Designing a minibinder for a glutathione S-transferase N-terminal domain

The target was a glutathione S-transferase N-terminal domain-containing protein, and the starting design was an 81-residue minibinder. No binder here was made or tested, so every structure and effect on binding is a prediction.

Target sequence: MSDPAITLYRLQACPFCERVVRKLDAYDLDYRSRFVEPLHSKRNVVKRVSGKRTVPAIVDENTGVTMTESANIVQYLDATYGEGS

Starting design: DNPNEMIIIVRDSEGFLRRLAKLLGRRLKEAYKKHGFHKAKPFFRLEKKEGRLRITIKGASKKAQLLTVPVLVEVLKELNQ

Predicted starting complex, target first:
């Protein structure tokens, strides 16, 4: 399988991240998980990508959008893939 | 990490910052009026960094900030990014 267009930066056993995963699965979207360092201060990759060291963060190559915060990401997925897409 | 700031990053292209600033500003104002957020005044800043455009959006409440996501998605679709 080639690279999926969507990347989700996440932690294991993170309820906010799981909310986004469930939404991605509900829309049958192909995505790659990238697990971040558990120690917040060491999350330099997600900080460079998204502007924040928080997870979840999504990078969607289909749209060019990068976004953080699970509630925002869910609204983004709904608006992008749920209505009239 | 500012909980009152929403950061969204999008691809940049020639002239895109100016078009985005105008249309997004208008549509957020309209959306806030429509949903009764008369005390919330959306503020956003656009910064070009490393070939990408960073959108920082501030609002008075999480509910008001969350409203901006579908507005932004529709604006991006209109600008055909």
């Amino acid at each position: 399988m080639s690279d999926p267009a969507i990347t989700l930066y996440r932690l294991q056993a993170c309820p906010f991240c799981e909310r986004v995963v469930r939404k991605l699965d509900a829309y049958d979207l192909d995505y790659r998980s990238r697990f971040v360092e558990p120690l917040h201060s060491k999350r330099n990759v997600v900080k460079r990508v998204s502007g924040k060291r928080t997870v979840p963060a999504i990078v969607d190559e289909n749209t060019g959008v990068t976004m953080t915060e699970s509630a925002n990401i869910v609204q983004y997925l709904d608006a992008t893939y749920g209505e009239g897409s | 990490d500012n909980p009152n700031e929403m950061i969204i990053i999008v691809r940049d292209s020639e002239g895109f910052l100016r078009r985005l600033a105008k249309l997004l500003g208008r549509r957020l104002k309209e959306a806030y009026k429509k949903h009764g957020f008369h005390k919330a005044k959306p503020f956003f800043r656009l910064e070009k960094k490393e070939g990408r455009l960073r959108i920082t959006i501030k609002g008075a409440s999480k509910k008001a900030q969350l409203l901006t996501v579908p507005v932004l998605v529709e604006v991006l679709k209109e600008l055909n990014q």

The binder's first strand ran along the target's, with backbone hydrogen bonds from binder I9 to target T66 and from binder R11 to target G64. On that strand, M6, I7, I8 and I9 rested against target N72, K52, M67 and S50, respectively. The binder's second helix laid L66, V69 and V73 against the target helix spanning A71 to A79. Each mutant was compared with the incumbent, the best design so far.

1. L17N replaced a leucine in the binder's first helix that had no lasting contact with the target. Introducing it raised the predicted affinity, and it was carried forward. N17 made no steady contact either, but binder Q65 gained a hydrogen bond to target N72, and binder P70 settled against target Q75. Binder L66 let go of both those target residues, and binder D1 stopped packing on target K52. The benefit may have come indirectly, through a reseating of the second helix.

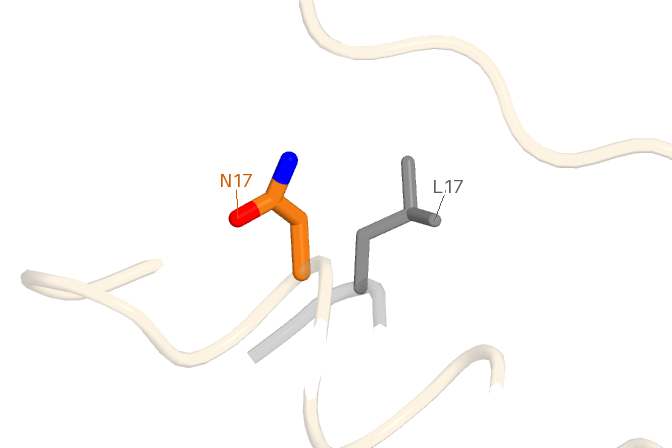
L17N, with no target residue near enough to draw; close-ups show the old side chain in gray, the new one in orange and target residues in blue. Only one of the repeated predictions is pictured each time, with dashes for its possible hydrogen bonds; only those that persist from model to model count as bonds in the text.

2. L66F enlarged a second-helix residue that rested on target A71. In the model, it seemed unfavorable to binding. F66 made a backbone hydrogen bond to target Q75, but the A71 contact disappeared, along with those of binder Q65 and P70. The rigid ring probably fitted this spot less well than leucine.

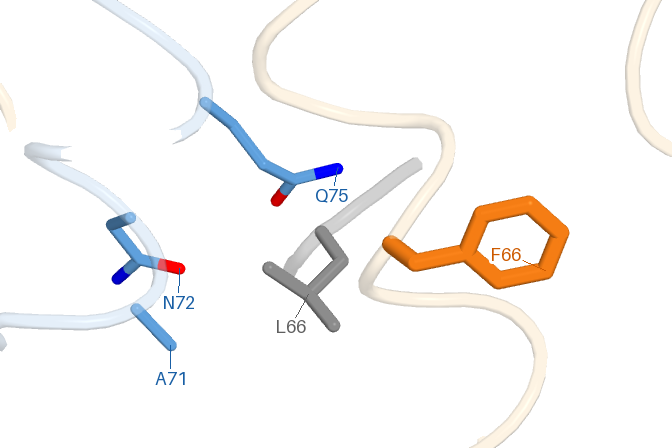
L66F with target A71, N72 and Q75.

3. D1E lengthened the binder's first residue, which only grazed target H40, K52, R53 and T54. Binding-wise, the mutant was predicted to be essentially unchanged, so D1 stayed. E1 found no steady partner, as might be expected at a loose chain end.

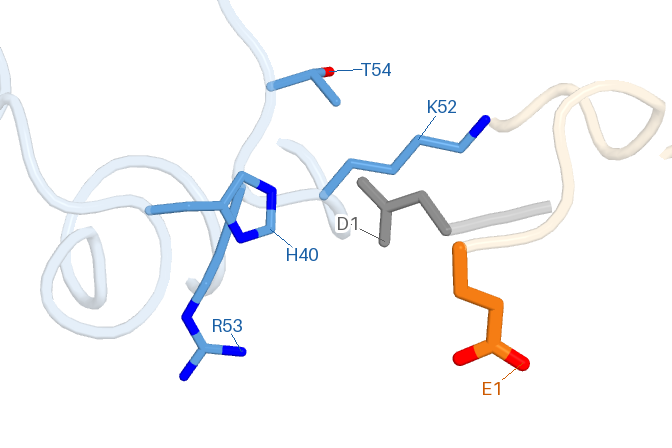
D1E with target H40, K52, R53 and T54.

4. M6F put an aromatic ring on the first strand, where methionine lay against target N72. With this substitution, the complex was expected to form less readily. F6 still touched N72, and binder D1 gained a salt bridge to target K47 and a hydrogen bond to the target R53 backbone. As with L66F, however, the Q65 and P70 contacts vanished, suggesting that the ring disturbed the binder's neighboring helix.

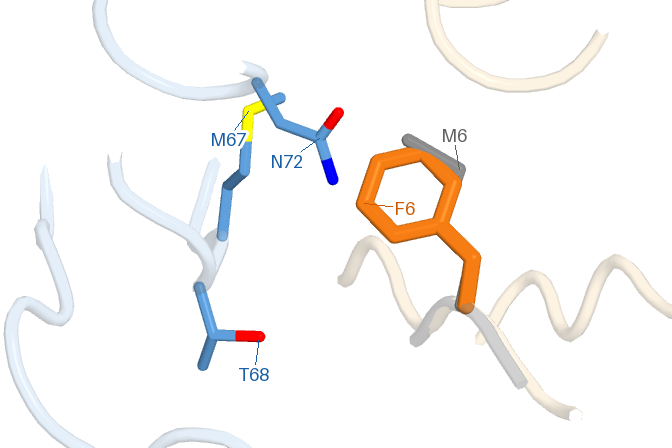
M6F with target M67, T68 and N72.

5. E5N removed the charge from a first-strand residue that formed a backbone hydrogen bond with target K52. Estimated affinity was close to the incumbent's, and E5 was retained. N5 made the same bond, which evidently did not need an acidic side chain.

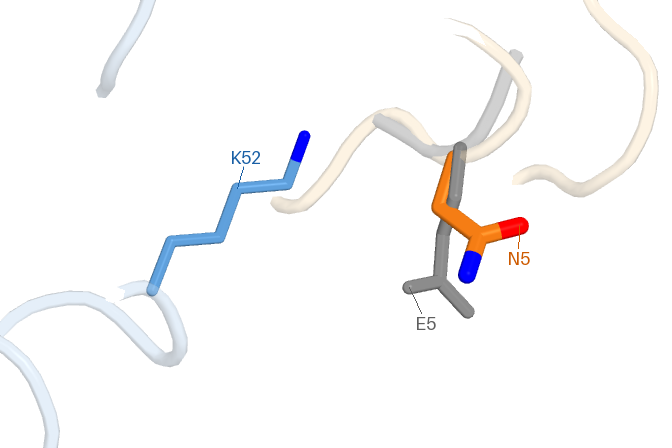
E5N with target K52.

6. R54K swapped one positive side chain for another on the binder's third strand, where arginine brushed target G51. In its presence, modelled binding appeared unaffected, and the incumbent stood. K54 had no steady contact, so the arginine's light touch was probably worth little.

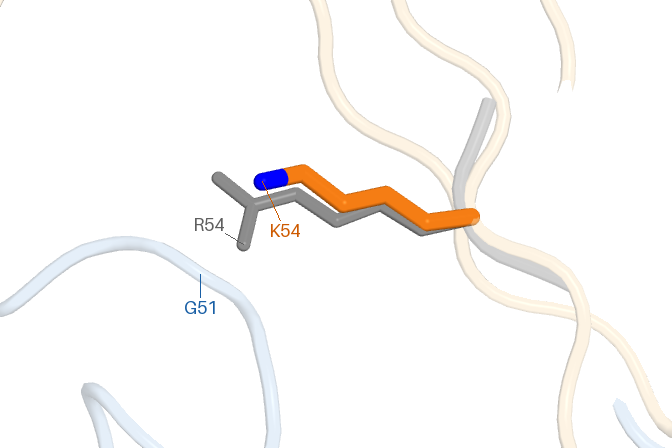
R54K with target G51.

7. R52E reversed the charge of a third-strand arginine that hydrogen-bonded to the backbone of target R48 and V49. Introducing it left the predicted affinity about level, and it was not adopted. E52 made no lasting contact, and binder R11 lost its hydrogen bond to target E61 and its packing on target G64. These peripheral contacts apparently contributed little.

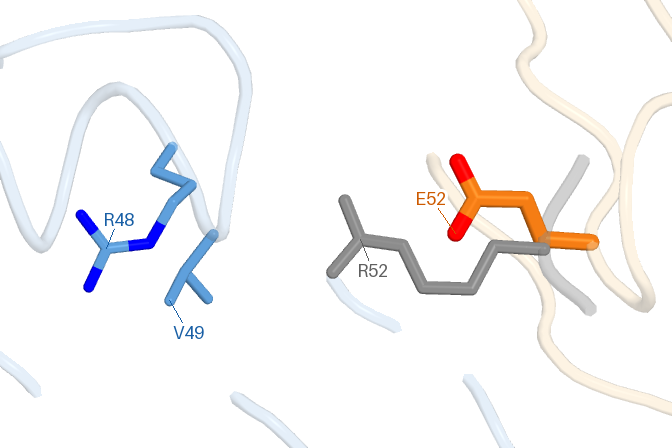
R52E with target R48 and V49.

8. L72R placed a charge in the binder's second helix, at a leucine that just reached target M67. It was computed to be highly unfavorable to binding. The mutant had no reliable docked arrangement, so its contacts could not be read. Plausibly, arginine was costly to bury in this largely nonpolar space, or it upset the binder's own core.

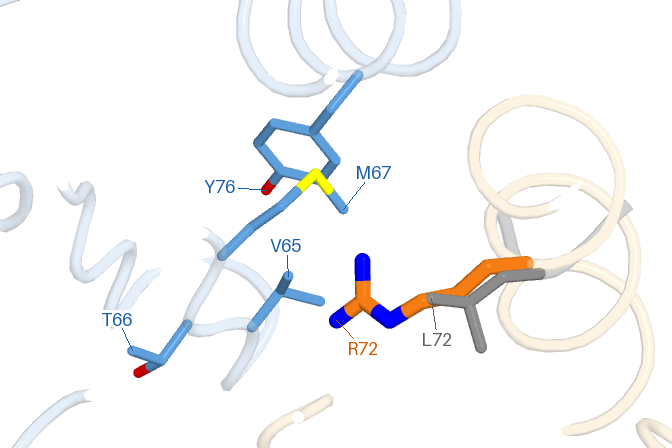
L72R laid onto the earlier design's pose, with target V65, T66, M67 and Y76.

9. V69R changed a valine in the same helix that nestled among target M67, N72, Q75 and Y76. Predicted binding was severely impaired. Again, the model could not place the binder with confidence. A pocket that suited a small, nonpolar valine probably had neither room for arginine nor a partner for its charge.

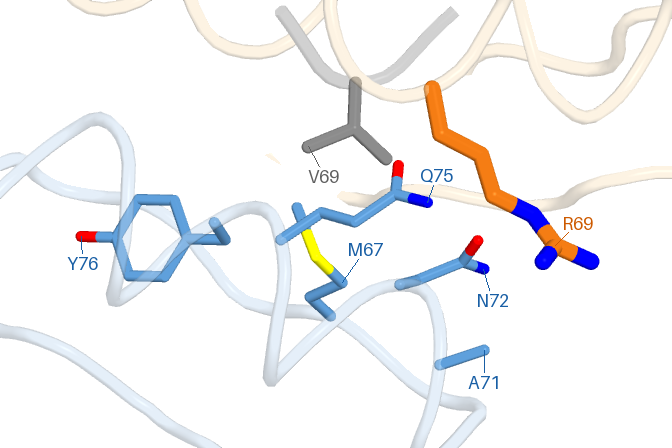
V69R with target M67, A71, N72, Q75 and Y76.

10. L72W tried a large aromatic in place of the binder leucine that skimmed target M67. The complex was predicted to form far less readily. W72 reached target V65 and Y76, but binder V69 lost target M67 and binder V73 lost target Y76. The ring seemed to wedge the helix away from its seat. Together with L72R, this suggested a tight limit on size here.

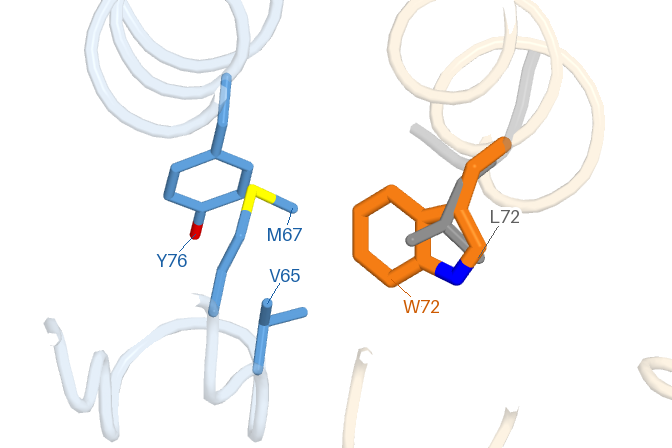
L72W with target V65, M67 and Y76.

11. R52K kept the positive charge of the binder arginine that bonded to the target's R48 and V49 backbone. Affinity was estimated to be near the incumbent's, and arginine remained. The new lysine held no steady contact, while binder D1 regained its packing on the target's own K52. Once more, the arginine's hydrogen bonds looked dispensable.

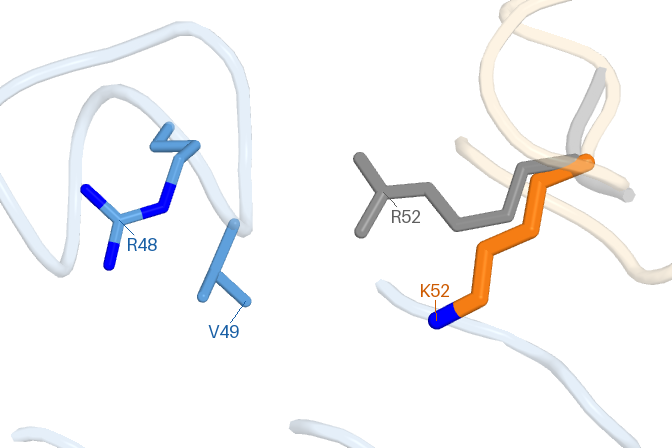
R52K with target R48 and V49.

12. R52M offered an uncharged side chain in place of the same arginine and its bonds to target R48 and V49. Computed binding appeared unaffected, leaving the incumbent in place. M52 merely brushed target G64. With acidic, basic and nonpolar replacements all tolerated, this position seemed to have little chemical preference.

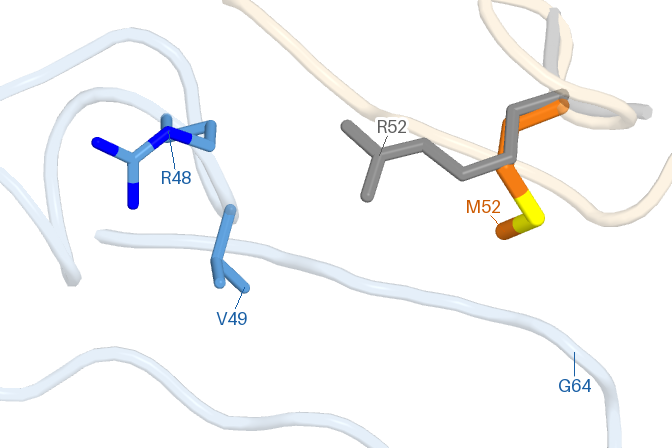
R52M with target R48, V49 and G64.

13. P42V replaced a proline in the binder's second strand that had no persistent target contact. It raised the predicted affinity, and the L17N/P42V design became the incumbent. V42 also stayed clear of the target, so the contacts did not explain the gain. Valine favors strands and has the backbone NH that proline lacks, so it may have steadied the binder's sheet.

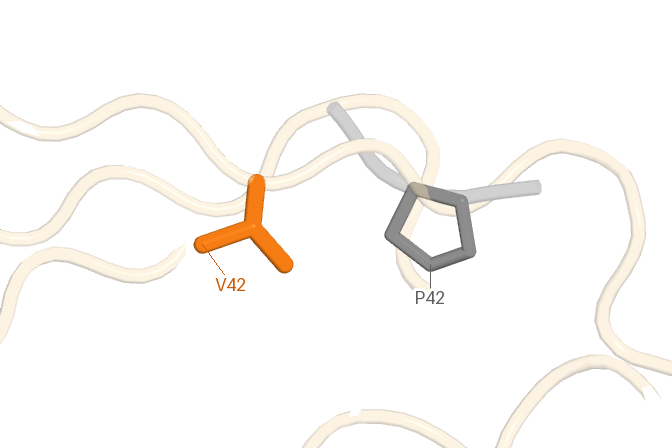
P42V, with the old binder laid onto the new pose and no target residue near enough to draw.

14. R54P put proline into the third strand, where arginine lightly touched target G51. It seemed inconsequential for modelled binding and was not kept. P54 made no steady contact, binder R11 lost a salt bridge to target E61, and binder R52 lost its bonds to target R48 and V49. This edge of the interface again appeared forgiving.

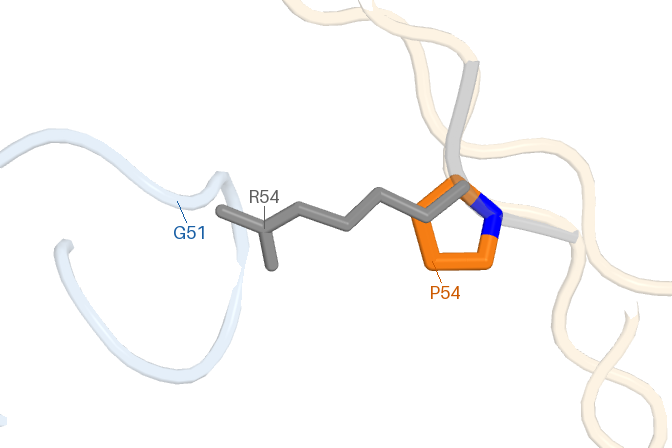
R54P with target G51.

15. I8L reshaped a first-strand side chain that lay against target M67. Predicted binding was much the same, so I8 stayed. L8 preserved that contact, while binder I9 added packing on target T66 and binder L72 on target V65. Either of these similarly sized hydrophobic residues apparently served.

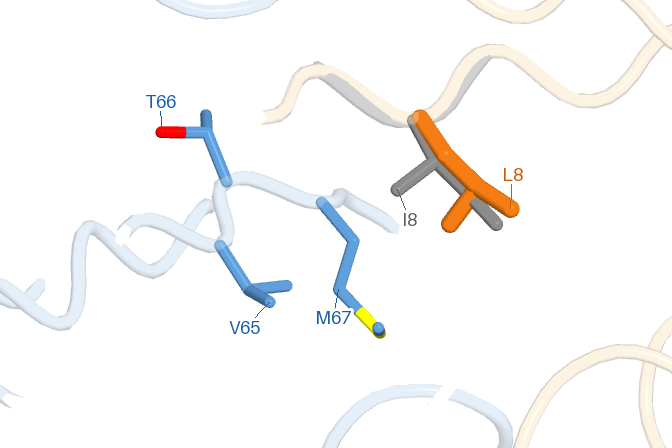
I8L with target V65, T66 and M67.

16. V10R introduced a long, charged side chain on the first strand, where valine only grazed target G64 and V65. The complex was expected to form much less readily. R10 made a salt bridge to target E61 and a backbone hydrogen bond to target G64, both previously made by binder R11. R11 lost its salt bridge, and binder E5 and I7 lost target K52, although binder L66 regained target Q75. The strand had probably slipped out of register.

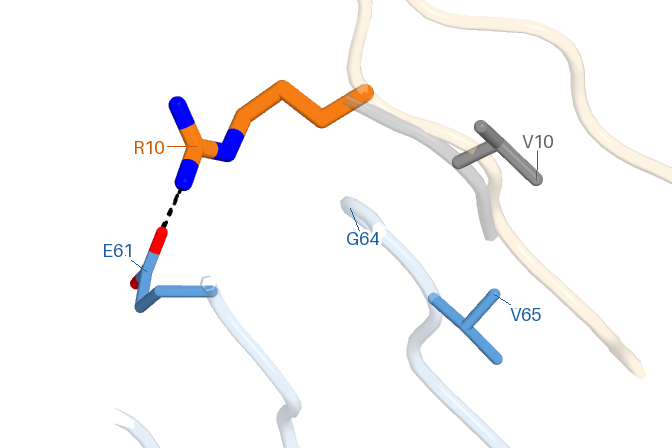
V10R with target E61, G64 and V65.

17. V10S tried a small polar residue at the same valine beside target G64 and V65. Estimated affinity was far below the incumbent's. S10 also paired with the G64 backbone. Binder E5 switched from target K52 to N72, M6 did the reverse, and I7 moved from target G51 to M67, consistent with a one-residue slip. Since large and small replacements both fared badly, valine's nonpolar, strand-favoring character probably held the alignment.

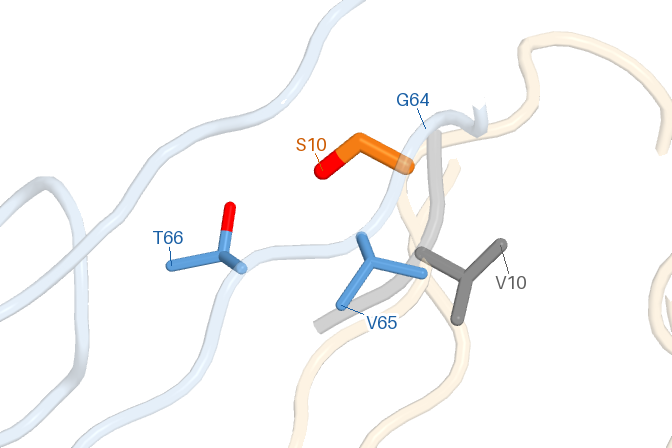
V10S with target G64, V65 and T66.

The best design overall was L17N/P42V. It was predicted to bind far better than the start, with a confidently modelled interface, although neither substituted residue made steady contact with the target.

Final design: DNPNEMIIIVRDSEGFNRRLAKLLGRRLKEAYKKHGFHKAKVFFRLEKKEGRLRITIKGASKKAQLLTVPVLVEVLKELNQ

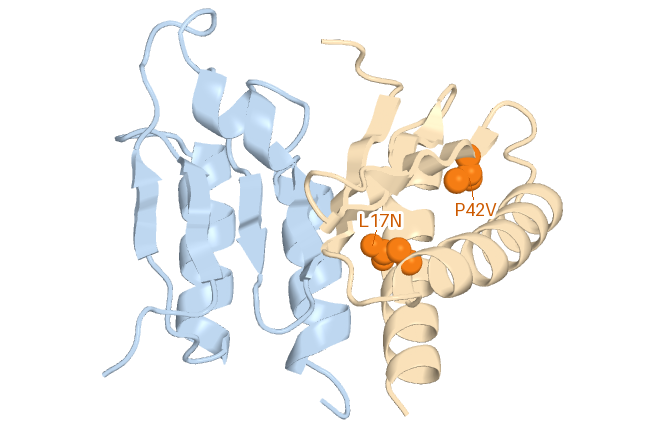
The final complex, with the target in pale blue, the binder in pale orange and the side chains that differ from the start as orange spheres.

For this target, the predictions favored a binder strand held in register, with I9 and R11 pairing with the backbone of target T66 and G64. On that strand, they preferred valine at position 10, isoleucine or leucine at 8 against target M67, and flexible methionine at 6 against target N72. On the binder's second helix, they favored compact hydrophobic residues: V69 among target M67, N72, Q75 and Y76, L66 on target A71, and L72 near target M67. Binder Q65, P70 and V73 completed that face, though none was varied.

Binder positions 1, 5, 52 and 54 tolerated the changes tried, while N17 and V42 were favored away from the interface. The predictions argued against aromatic rings at binder positions 6, 66 and 72, arginine at 69 or 72, and polar or charged residues at 10, even when these made new contacts.